Interviewer: The target is the damage-inducible protein DinB from Bacillales: MNEYIKSVLNQIHIAVNSTIDIMDKLETSDLAIQPTENKLSIGQLAAHLSLICQADLLISNEASEEQMSIFYSSNHLQTILEMKETLLANYNLLENRYLEYTKEELMQTTTSYWGVSYTRFEWLLEISSHLYHHRGQLHAMLVHCVGKDPEVALFE

The starting minibinder is: SQREFFADIRELLEALDDEEGIAETQEDIAEEARGFEPTGPRAPRIRDFAQMLLAFVASGTTDKHEIHEFKAMFFGFLEEMSQ

In silico complex, binder last:
């Protein structure tokens, strides 16, 4: 069980580090860019990426909608530095929590406040998928819509 | 007014739990977001919120997972503005 968790955490760590490398190439003026009218800005997507590990960890432990609204109200990220620091800190919390779970805890089913049930193990796979989805979105927006290829390694 | 805008948006967000009315409720949110011009020192912050509402609607999502994620984010913003 621990070896499976370490493998998934390694893939999440790759997504986190490559996202930080992308953020290293952003300037403050980039955050307001909306590549498509009435769609997310670069800054809104980067801020979202920074929160996924902690947000989904809370959801995987049955946080209510109200608890999540408090989480988001407490985590309004405005600068690239805040986003990078928060992304790494949230990954470290996720890693530490998942390495502490017993096998029984990992196989326990938990239910999101909107009714989706996964084992804690499957929640970790969802977090990995969620990060890679939005990393892909961010990278594509920069390369294809903004013309600002960050030239970072997306995989090892 | 700004207070009415926030109250209207909160009511509409709460109505998103109605599966049969999701698309109509999303369009009402977009109408509110497009129709409101904030003023004062928080205006840039409120414009960002309104733009994010428009991005949510433009996604066209009927996925309950995405709807609930956006709702929590927007309720978080509304709570921030009440302080």

Designer: All structures and outcomes here are computed, so gains and losses reflect predictions, not measured affinity.

Interviewer: What does H65R/F77Y do in the first round?

Designer: It gives a predicted gain and becomes the working design. In the binder's fourth helix, His65 rests against the target's Trp114. Arginine keeps that contact, adds salt bridges to target Asp56 and Glu126, and hydrogen-bonds to His130. Binder Tyr77 reaches target Tyr72, where phenylalanine had no lasting contact. Either edit could be responsible.

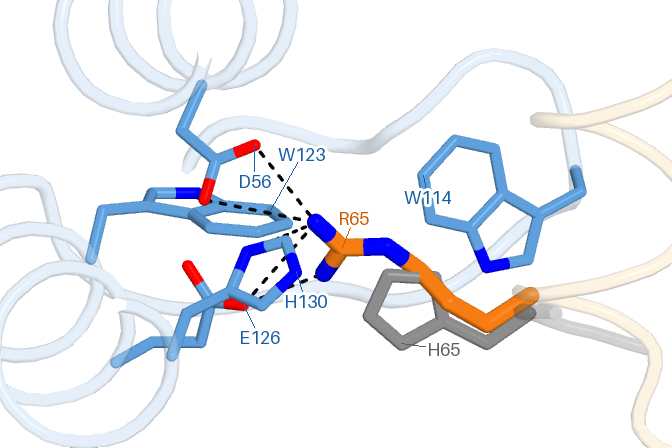
H65R near Asp56, Trp114, Glu126 and His130, with the old side chain gray, the new one orange and target residues blue. Only one of the repeated predictions is pictured each time, with dashes for its possible hydrogen bonds; the text follows the consensus of the predictions, so the two can differ.

Interviewer: And F75L, in the same helix?

Designer: Another predicted gain, and it is kept. Phenylalanine grazes target Glu65 and Ser69; leucine grazes only Ser69. Binder Lys71 now leans on Glu65 and Tyr77 on target His76, so the smaller side chain may let its neighbors settle.

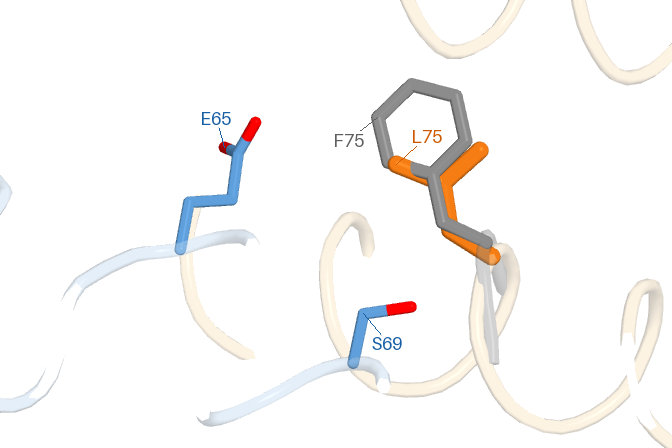
F75L beside target Glu65 and Ser69.

Interviewer: What about F70Y?

Designer: The prediction is essentially unchanged, so Phe70 stays. It has no consistent target contact at this stage, and tyrosine only brushes the target's Leu40.

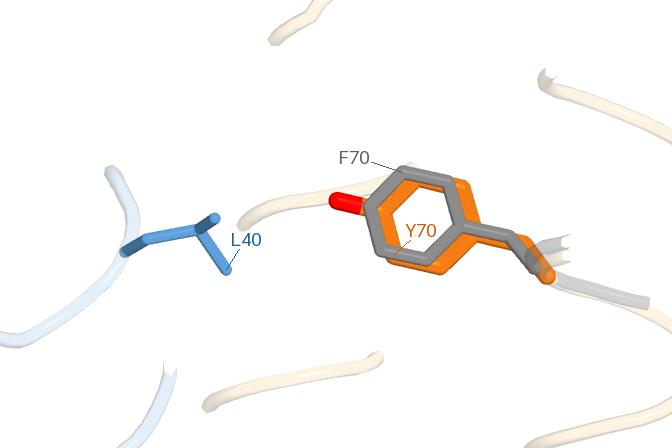
F70Y near target Leu40.

Interviewer: How does E69D/Y77D fare?

Designer: It brings a large predicted loss. Binder Glu69 lies against target Trp114 and near the like-charged Asp56; aspartate makes only glancing contacts. Asp77 gives up the tyrosine's contacts with target Tyr72 and His76. Losing that ring is a plausible cause, though this round cannot separate the edits.

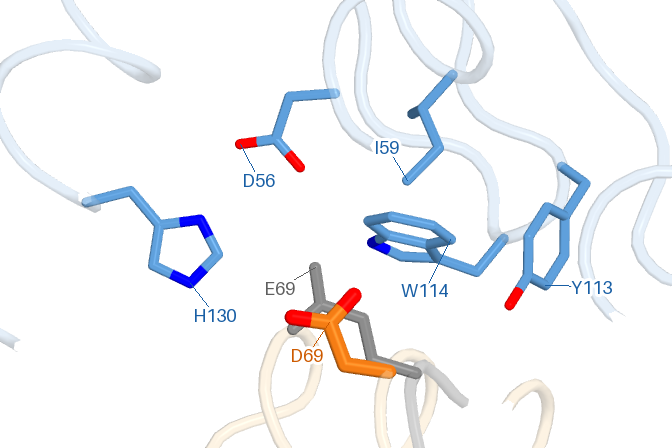
E69D among target Asp56, Ile59, Trp114 and His130.

Interviewer: What comes of I9L/M52Q/A58T?

Designer: A predicted gain, and all three enter the working design. Binder position 9, in the first helix, stays clear of the target. In the third helix, Gln52 lies against target Gln44 as methionine did, while Thr58 adds a hydrogen bond to alanine's contact with target Asn38. A hydroxyl suits that polar loop, but its share of the gain is unknown.

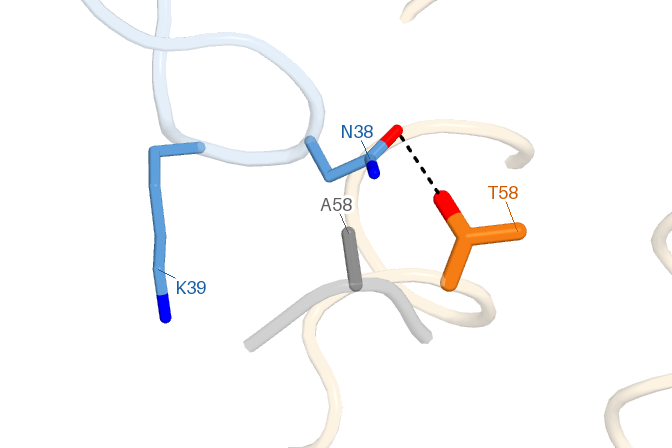
A58T beside target Asn38 and Lys39.

Interviewer: What if R65H restores the histidine?

Designer: That is a predicted loss. Histidine still touches target Trp114, but hydrogen bonds replace the salt bridges to Asp56 and Glu126. This acidic pair seems to prefer a full positive charge.

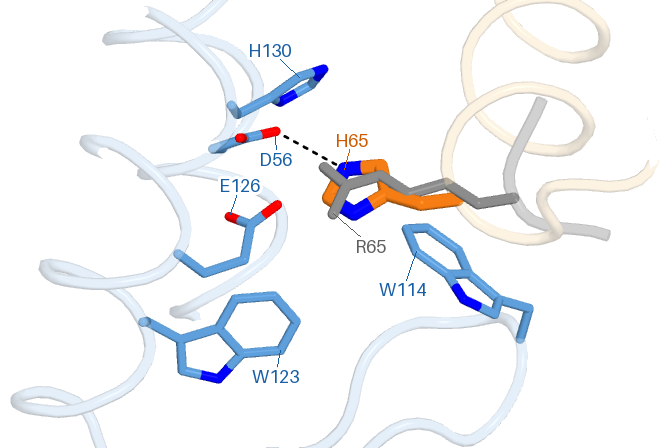
R65H facing target Asp56, Trp114, Glu126 and His130.

Interviewer: And Q52L?

Designer: Also a predicted loss. Both side chains meet target Gln44, but the backbone hydrogen bond between binder Ser59 and target Lys39 disappears. Other hydrogen bonds form, so the contacts give no clear explanation.

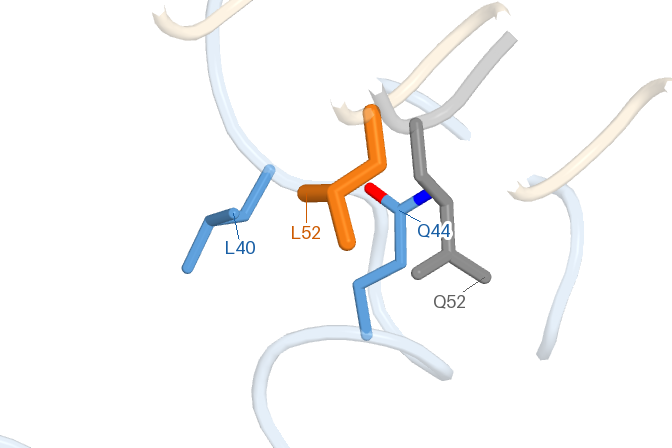
Q52L near target Leu40 and Gln44.

Interviewer: What happens with T58I/R65H/E69M?

Designer: The predicted loss is large. Binder Ile58 touches target Asn38 without threonine's hydrogen bond, and His65 again forfeits the salt bridges. Met69 removes the like-charge pairing with target Asp56 and meets His48 and His130, but any benefit is outweighed in this combination.

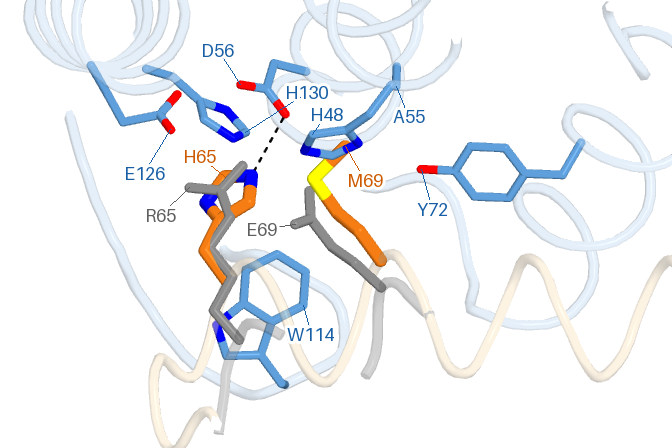
R65H/E69M among target His48, Asp56, Trp114, Glu126 and His130.

Interviewer: How about R45N/E69D?

Designer: The prediction holds level, and neither is kept. Arg45, in the binder's third helix, hydrogen-bonds to target His76 and lies along Gln78; the shorter asparagine just skims Gln78. Binder Asp69 meets target His48 and no longer crowds Asp56. The effects may be small or may cancel.

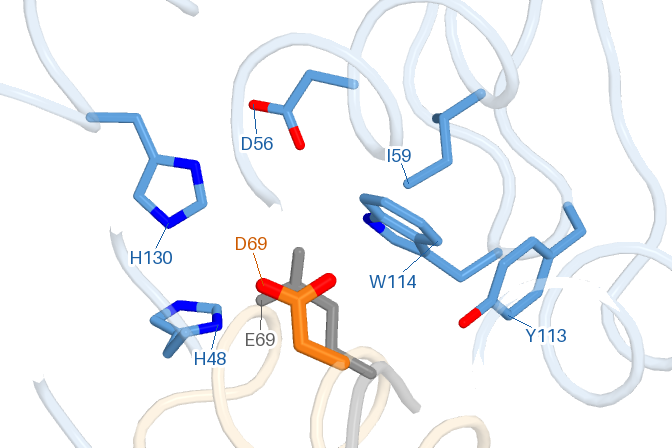
E69D near target His48, Asp56 and His130.

Interviewer: What does M73Q do?

Designer: It causes a large predicted loss. Both side chains touch the target's Tyr72, but a polar amide is probably a poorer partner for that ring than hydrophobic methionine. Hydrogen bonds to target Asn38, Ser69 and His76 also vanish, suggesting a wider shift.

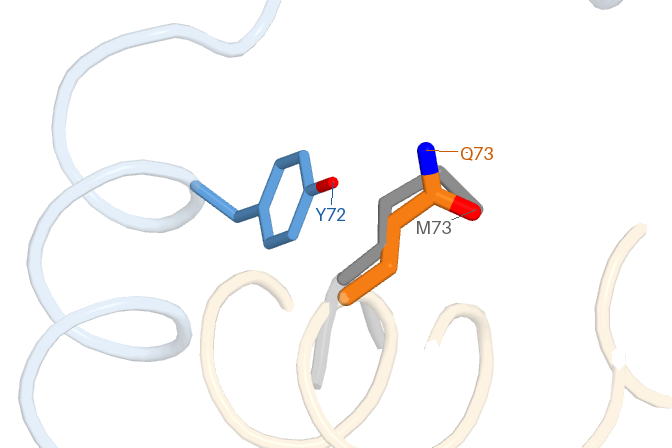
M73Q against target Tyr72.

Interviewer: And R65G?

Designer: A predicted loss follows. Without a side chain, the binder loses its salt bridges to target Asp56 and Glu126 and hardly reaches Trp114. Glycine can also loosen a helix.

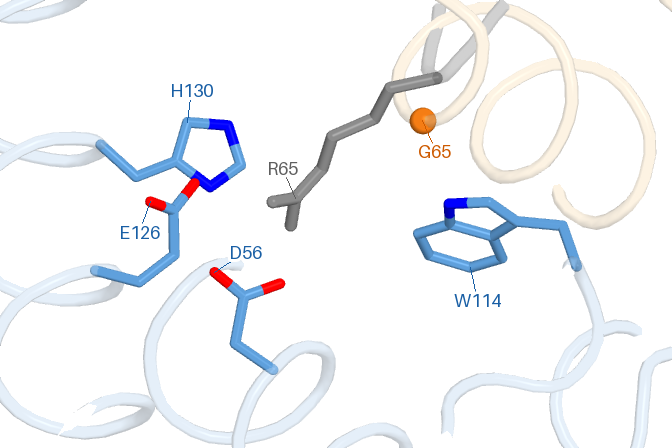
R65G opposite target Asp56, Trp114 and Glu126.

Interviewer: What about E69D alone?

Designer: No real change is predicted, so Glu69 remains. Aspartate trades closeness to target Asp56 for contact with His48, while the binder loses contacts with Met68, Ser69 and His76. This points to Y77D as the likely cause of the earlier E69D/Y77D loss.

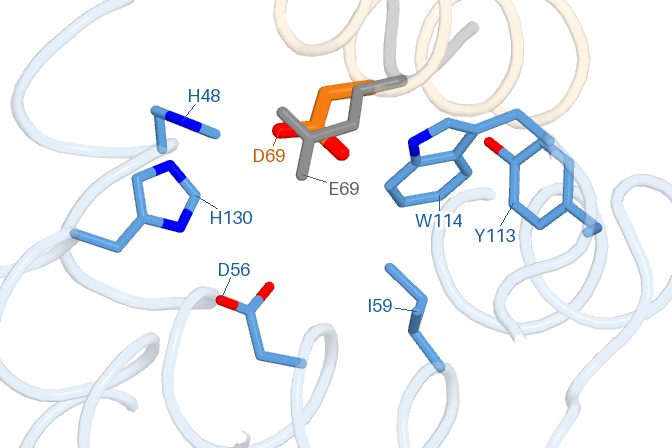
E69D alone, near target His48 and Asp56.

Interviewer: How does M81F turn out?

Designer: As a predicted loss. Near the end of the binder's fourth helix, either residue touches target His76, but neighboring binder Glu80 loses contact with target Ser73. The rigid ring may fit less easily than flexible methionine.

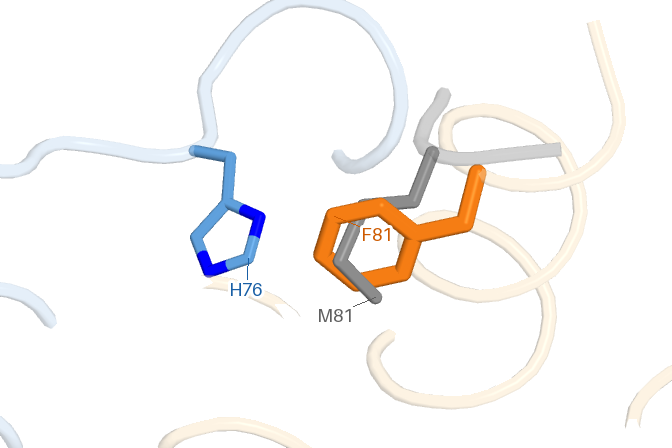
M81F beside target His76.

Interviewer: And R65I/E80Y?

Designer: Together they produce a large predicted loss. Binder Ile65 touches target Trp114 and His130 but cannot form salt bridges. Binder Glu80 rests on target Ser73 and hydrogen-bonds to His76, whereas tyrosine only grazes them. Both edits remove polar interactions, so both may contribute.

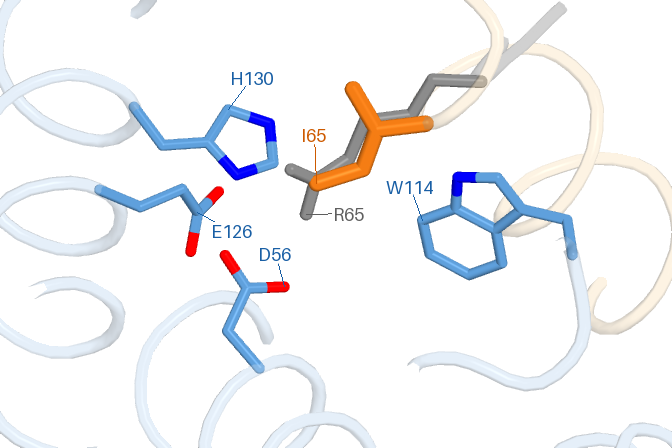
R65I near target Asp56, Trp114, Glu126 and His130.

Interviewer: What about G76R?

Designer: A large predicted loss, with no reliable placement of the binder on the target. Binder Gly76 comes close enough for a backbone hydrogen bond with target Ser69, so I infer there is little room for arginine.

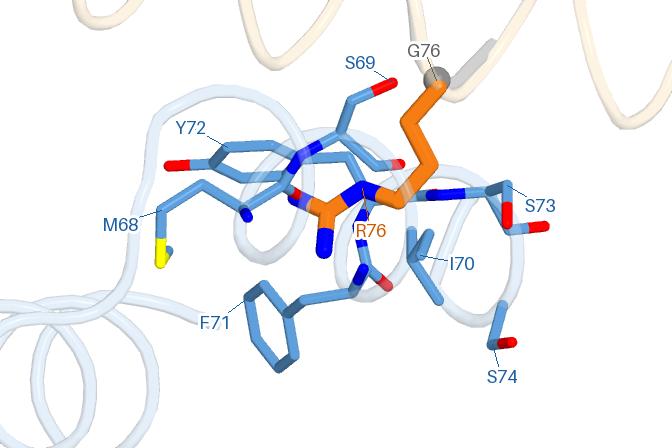
G76R laid onto the earlier design's pose, near target Ser69, Tyr72 and Ser73.

Interviewer: How does R45K/E80A do?

Designer: It gives a predicted loss. Binder Lys45 still touches target Gln78, and Ala80 still touches Ser73, but neither keeps its predecessor's hydrogen bond to target His76. That histidine may need a polar partner.

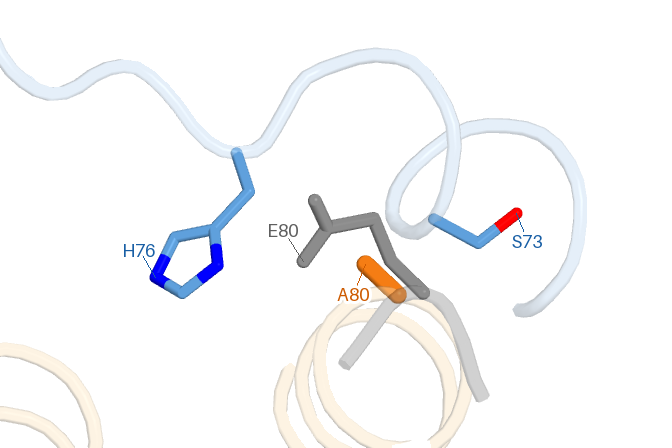
E80A beside target Ser73 and His76.

Interviewer: And T58Y/Y77N?

Designer: The result is a large predicted loss. Binder Tyr58 touches target Asn38 without the hydrogen bond, while Asn77 scarcely reaches target Tyr72 and leaves His76. As with Y77D, losing the ring is a suspect, though the edit is not isolated.

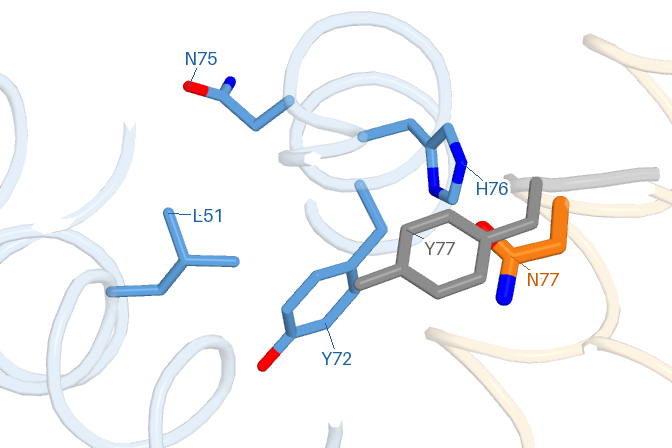
Y77N near target Tyr72 and His76.

Interviewer: Which design is best overall?

Designer: The working design carrying I9L/M52Q/A58T/H65R/F75L/F77Y, a large predicted gain over the start, with a confidently modelled interface: SQREFFADLRELLEALDDEEGIAETQEDIAEEARGFEPTGPRAPRIRDFAQQLLAFVTSGTTDKREIHEFKAMFLGYLEEMSQ

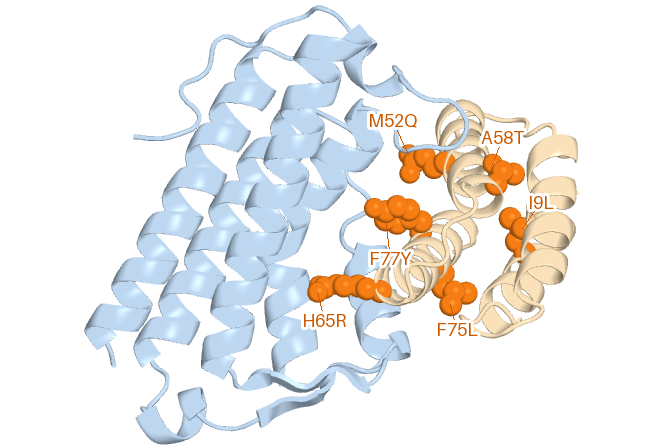
The final complex, with the target pale blue, the binder pale orange and side chains changed from the start as orange spheres.

Interviewer: What does this target want from a binder?

Designer: The predictions favor an interface led by the binder's fourth helix. They want arginine at 65, pairing with target Asp56 and Glu126 while covering Trp114. Against target Tyr72 and His76, they favor hydrophobic Met73, flexible Met81 and probably aromatic Tyr77, with Glu80 supplying a hydrogen bond. Position 76 is best left as glycine, and leucine beats phenylalanine at 75. Binder His68, Lys71 and Ala72 also contact the target, though no edit tests them.

In the third helix, they favor glutamine over leucine at 52 and, less certainly, threonine at 58 for target Asn38. Conservative edits at 69 and 70 matter little. The things to avoid are an uncharged residue at 65, bulk at 76, a polar amide at 73 and, probably, small polar replacements at 77.